The target is the YopN chaperone SycN-like protein from Hahella.

Target sequence: MMQDAAVHLTITEFLQQLGFADFIWRGEPLTLAFERSGTLMIEPHEQGLLLVRLQEISEYDCADLIPKALRAVHYDQPLPLRAHTGMKGASQLAFIVALSRQQLSIAGLNEALGVLDYLHQQLNQ

Starting minibinder: MSGKELFLEYALENPDLVQPEILISKDGEWFSVTSDNKEDVIKQLKLVYKANKEGKSLKELVKENPELFAKFKIIFS

All structures and binding effects described here were inferred by computation, and none was observed in an experiment.

Round 1 made E21→L/W30→F, on the binder's first and second strands. E21 had rested against target H84, and W30 against target V52, K88 and A94. Predicted affinity rose, and this design became the reference, the running best on which further substitutions were made. The binder shifted, putting F30 against target M41, E43, L50 and V52, while L21 only grazed target T85. The smaller ring may have suited that mostly hydrophobic patch, though either substitution could have been responsible.

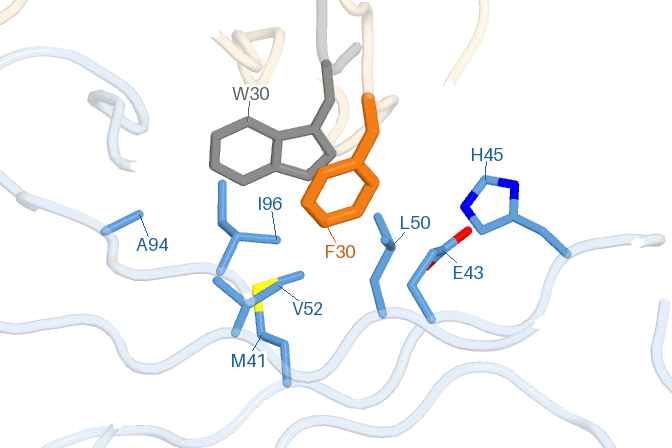
W30→F, with the old side chain gray, the new one orange, and target residues including M41, E43, L50 and V52 blue. The close-ups each come from a single predicted structure, whose polar contacts are dashed; only those that persist from model to model count as bonds in the text.

Round 2 tried Y10→L/F76→I. Y10, in the first helix, had contacted target I66 and P67 and hydrogen-bonded to R71; F76, near the C-terminus, had covered a target patch including H45, L50 and L99. Predicted affinity fell, so the reference stayed. L10 kept the packing without the hydrogen bond, and I76 found no stable contact. Probably the smaller side chains could not match the rings' reach.

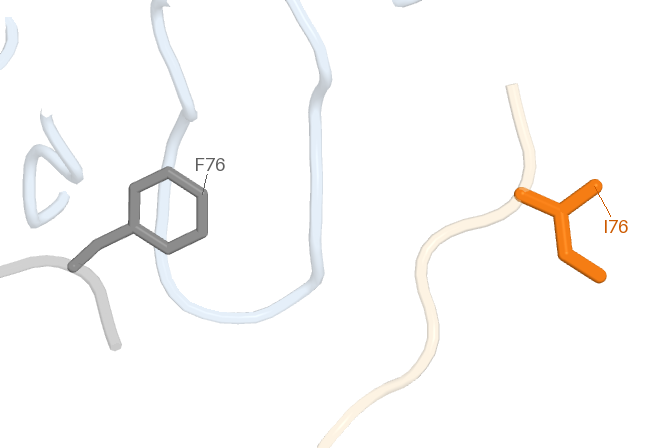
F76→I, with the old binder overlaid on the new pose and no target residue near enough to draw.

In round 3, S35→A/I42→L changed a loop residue and one in the second helix, neither in steady contact with the target. The pair raised predicted affinity and was kept. Both positions stayed off the interface, while binder F72 picked up target H45 and binder F76 lost target L99. These contacts do not explain the gain.

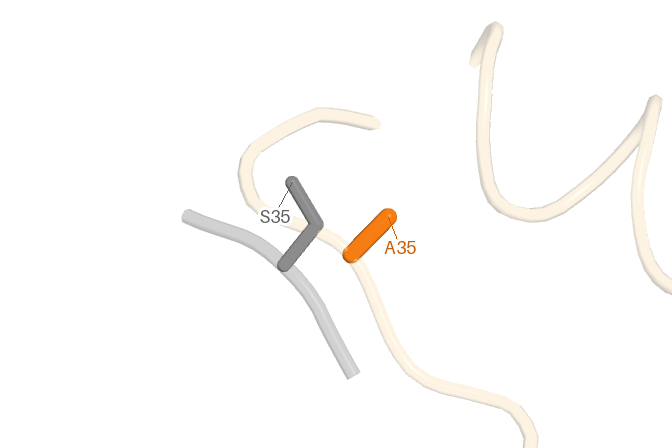
S35→A, with no target residue close enough to show.

Round 4 brought K4→E/F72→V. K4, in the first helix, had touched target M87, G89 and A90, with a backbone bond to A90; loop residue F72 had touched target H45. Predicted affinity rose, giving a new reference. In a shifted pose, E4 bonded backbone to backbone with target G89, V72 had no steady partner, and binder Q19 hydrogen-bonded to the backbone of target V73 and A83 and met H84. The repositioning may have mattered more than either new side chain.

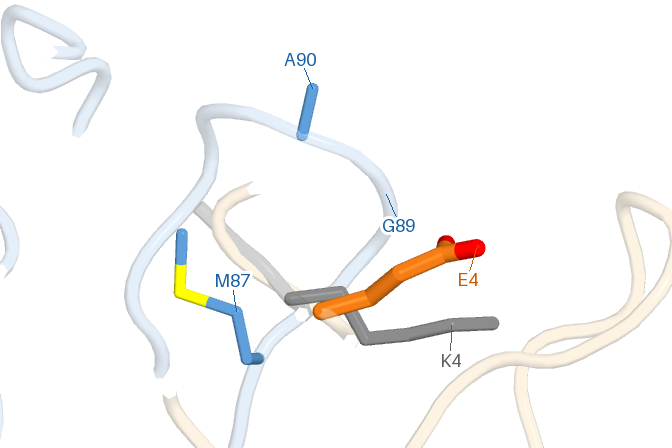
K4→E beside target M87, G89 and A90.

Round 5 combined E4→N/L23→G. E4 had been bonded to target G89, while L23, on the first strand, had leaned on target V52 and I96 and paired with the backbone of T85 and M87. Predicted affinity fell sharply, and the pair was dropped. N4 preserved the bond to target G89, but G23 made no lasting contact. Glycine's flexibility may have loosened the strand pairing in this particular sequence.

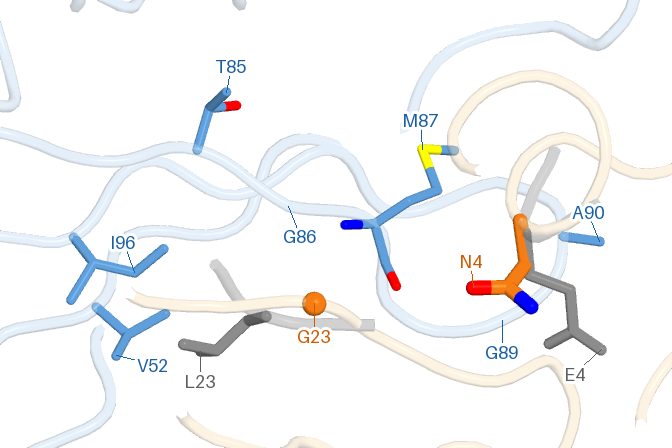
L23→G and E4→N with target V52, T85, M87, G89 and I96.

Round 6 tested F30→Y/I74→T. In the reference, F30 sat against target M41, L54, M87 and K88, and loop residue I74 just brushed target E43. A large fall in predicted affinity left the reference unchanged. Y30 lay against target E43 and L50 instead, T74 held no contact, and binder Q19 lost target A83 and H84. A hydroxyl is costly to bury without a partner, which may have displaced the ring.

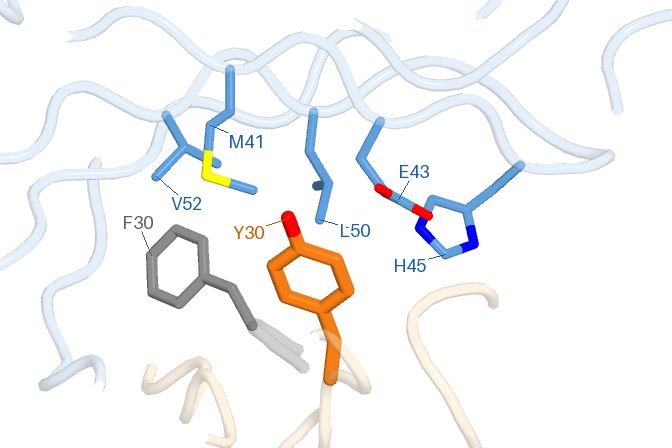
F30→Y near target M41, E43, H45, L50 and V52, with the old binder overlaid on the new pose.

Next came E4→I/Q19→I in round 7. E4 had contacted target G89; Q19, in a loop, had bonded to the backbone of target V73 and A83 and lain against Y75 and H84. Predicted affinity fell steeply, and neither was retained. I4 touched target M87 and G89 without the backbone bond, and I19 hardly reached target H74. Isoleucine's side chain cannot hydrogen-bond, so lost polar contacts are a plausible cause.

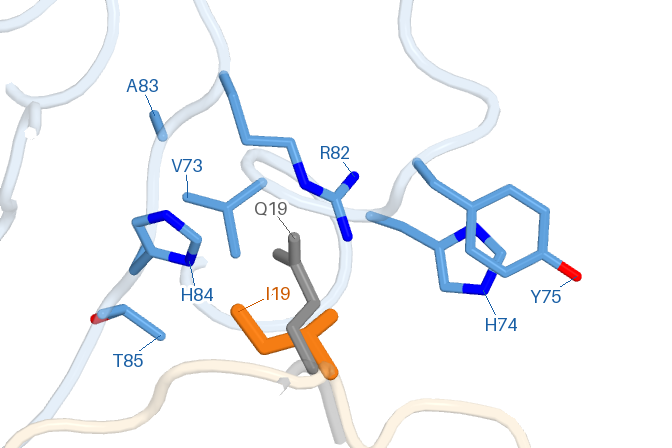
Q19→I among target V73, H74, Y75, A83 and H84.

Round 8 restored two starting residues with L21→E/F30→W. L21 had packed against target H84 and bonded to it through its own backbone; F30 had contacted target M41, L54, M87 and K88. The reversal was rejected after a large fall in predicted affinity. E21 kept the packing but lost the bond. W30 still lay against the target, including L54, M87 and A94, yet binder L23 lost its backbone bond to target T85. The added charge or bulk may have disturbed the strand pairing.

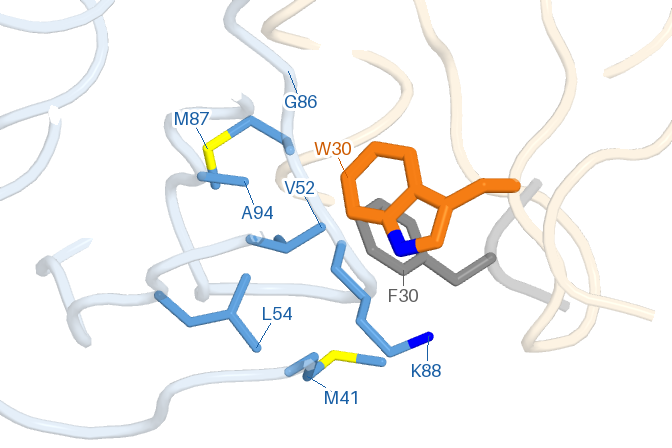
F30→W with target M41, V52, L54, M87, K88 and A94.

Round 9 introduced F7→R/D16→V. F7, in the first helix, had nestled among target I66, T85, G86 and M87, whereas loop residue D16 only skimmed target H74. Predicted affinity fell far below the reference, which stood. The binder could not be placed reliably, so there were no new contacts to read. Putting a charge into the ring's largely nonpolar site seems the likelier culprit.

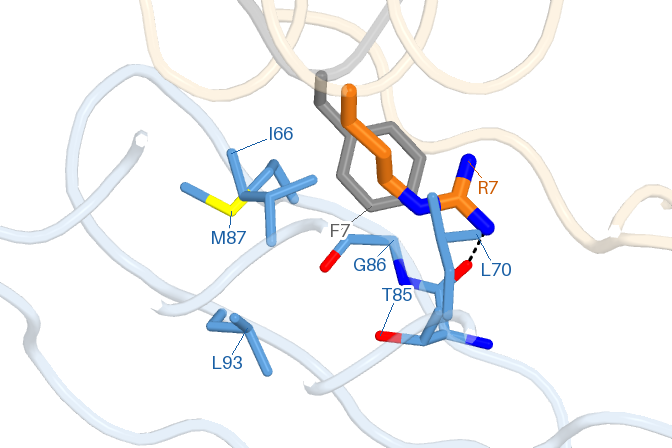
F7→R with target I66, L70, T85, G86, M87 and L93.

In round 10 the substitutions were L21→E/D36→N. L21 had engaged target H84, and loop residue D36 had no regular target partner. This pair also sent predicted affinity down sharply and was discarded. N36 stayed off the interface, E21 again lacked the bond to target H84, and binder Q19 lost target A83 and H84. Together with round 8, this suggested that glutamate suited position 21 poorly.

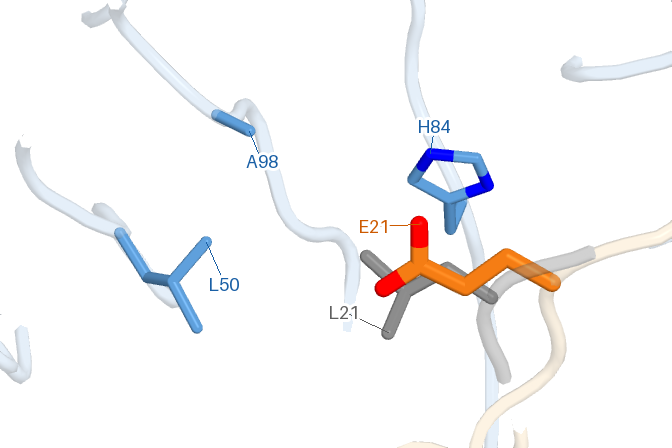
L21→E near target L50, H84 and A98.

Round 11 paired L17→K/I22→P. Loop residue L17 had lain against target L70, R71 and H74, and I22, on the first strand, had lightly touched target L70 and T85. Predicted affinity fell heavily, so the reference held. The pose moved, K17 only grazed target L70, P22 grazed target T85, and binder Q19 lost its bonds to the target backbone. Lysine may have been unwelcome beside target R71, and proline, lacking a backbone NH, may have distorted the strand.

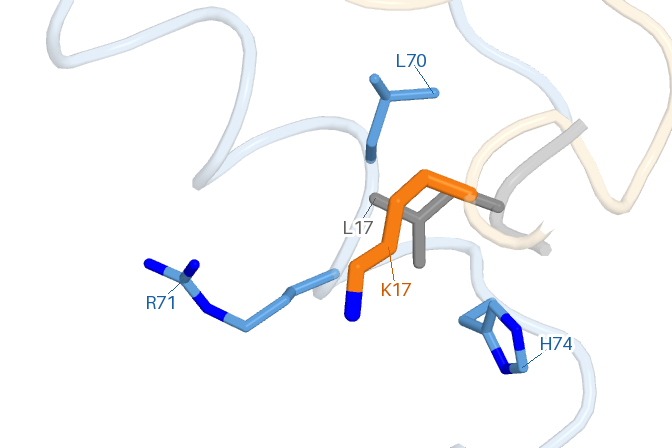
L17→K facing target L70, R71 and H74.

Round 12 made L23→G/K26→L, both on the first strand. L23 had touched target V52 and I96 and paired with T85 and M87; K26 had no steady contact. Predicted affinity rose, and both were carried forward. Unlike in round 5, G23 kept the backbone pairing, while L26 stayed off the target. Binder L21 reached target I96 and binder I75 reached target M41, perhaps compensating for the missing leucine. Glycine's effect apparently depended on the surrounding sequence.

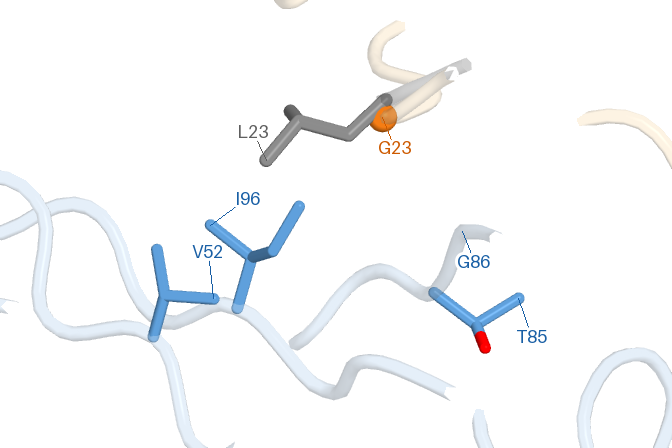
L23→G beside target V52, T85, G86 and I96.

Round 13 tried E4→N/I22→V. E4 had bonded to target G89 through both backbone and side chain, and I22 had marginal contact with target L70 and T85. A rise in predicted affinity made this the reference. N4 kept the backbone bond and added packing against target M87, while V22 just brushed target T85. The added packing may have helped, but the effects were not separated. Both substitutions from round 5 were now in the reference.

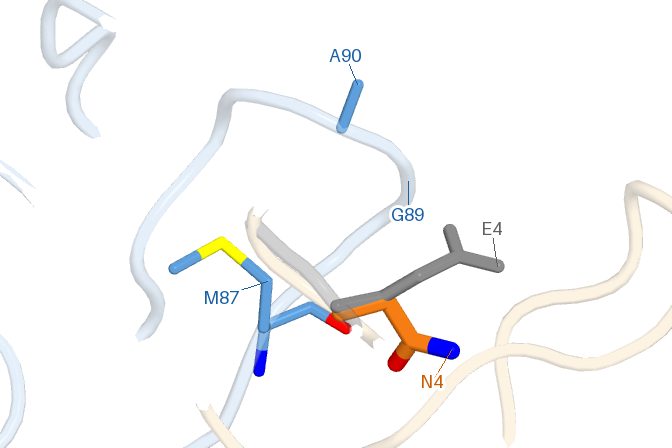
E4→N beside target M87, G89 and A90.

Round 14 tested N4→S/S25→D. N4 had contacted target M87 and G89, and S25, on the first strand, had hydrogen-bonded to the backbone of both. Predicted affinity fell, and the pair was set aside. S4 kept the asparagine's contacts and added a bond to target G89; D25 touched target K88 and bonded to G89, but no longer to M87. Serine can donate a hydrogen bond where aspartate's side chain normally cannot, which may explain the loss.

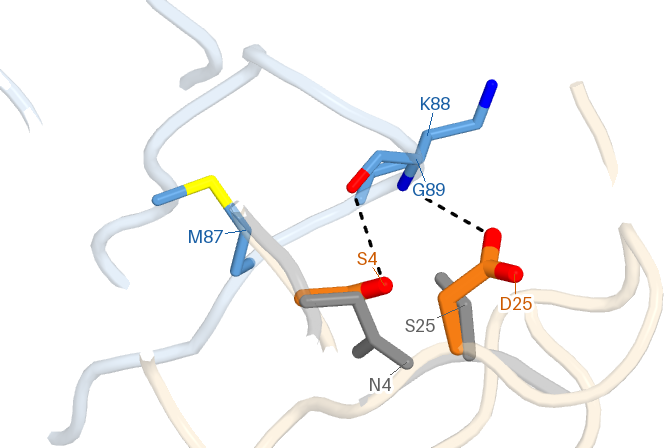
S25→D and N4→S with target M87, K88 and G89.

In round 15, F7→L/F30→P replaced two rings. F7 had contacted target I66, L70 and T85 through M87, and F30 had contacted target V52, M87 and K88. The fall in predicted affinity was large, and the reference remained. L7 kept most of its site, missing target T85, whereas P30 lost steady contact altogether. Proline's poor fit in a strand makes it the stronger suspect.

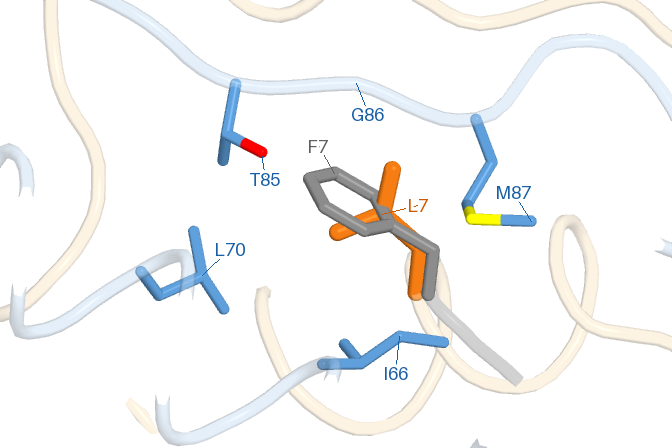
F7→L among target I66, L70, T85, G86 and M87.

Round 16 made L21→A/F76→W. L21 had packed against target H84 and I96, with a backbone bond to H84; F76 had touched target P29, with a backbone bond to E43. Predicted affinity fell sharply, and neither was kept. W76 made the same contacts as before, but A21 retained only packing against target H84, and binder K73 lost its salt bridge to target E43. Alanine was probably too short, though the bulkier tryptophan may also have disturbed the binder's tail.

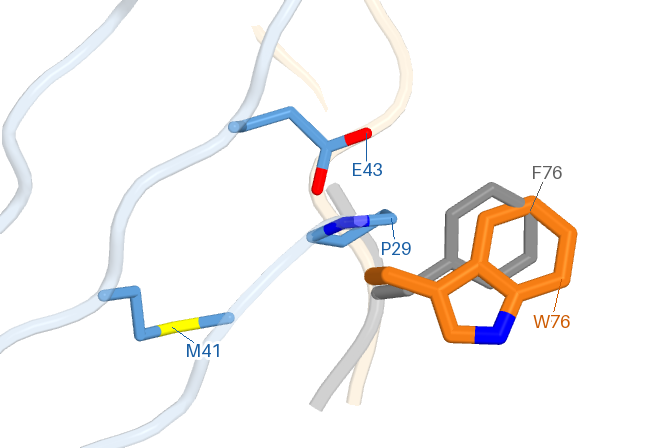
F76→W near target P29, M41 and E43.

The best design overall came from round 13, with predicted affinity far above the start. Relative to that sequence, it carried K4→N/E21→L/I22→V/L23→G/K26→L/W30→F/S35→A/I42→L/F72→V.

Final sequence: MSGNELFLEYALENPDLVQPLVGISLDGEFFSVTADNKEDVLKQLKLVYKANKEGKSLKELVKENPELFAKVKIIFS

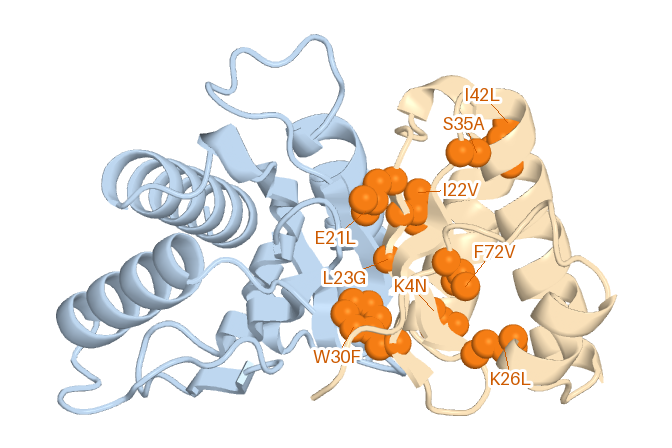
The final complex, with the target pale blue, the binder pale orange and side chains that differ from the start as orange spheres.

For this target, the predictions favored a binder strand paired with the backbone of target T85 and M87. At binder position 23, that pairing seemed to matter more than the side chain, since glycine did well only when it held. Around it, they favored leucine at 21 against target H84 and I96, a small hydrogen-bond donor at 25, and phenylalanine at 30 against target V52, M87 and K88. Binder aromatics F7 and Y10 and hydrophobic L17 covered the target helix around I66 and L70. Polar binder residues N4 and Q19 lay by target G89 and H74 respectively, while binder K73, I75 and F76 supplied a salt bridge and packing around target E43.

The predictions disfavored designs with positive charge at binder positions 7 or 17, negative charge at 21 or 25, alanine at 21, isoleucine at 19, tyrosine or tryptophan at 30, aliphatic replacements for the rings at 7, 10 and 76, or proline in either strand. Every substitution was tested alongside another, so each of these preferences remains an inference.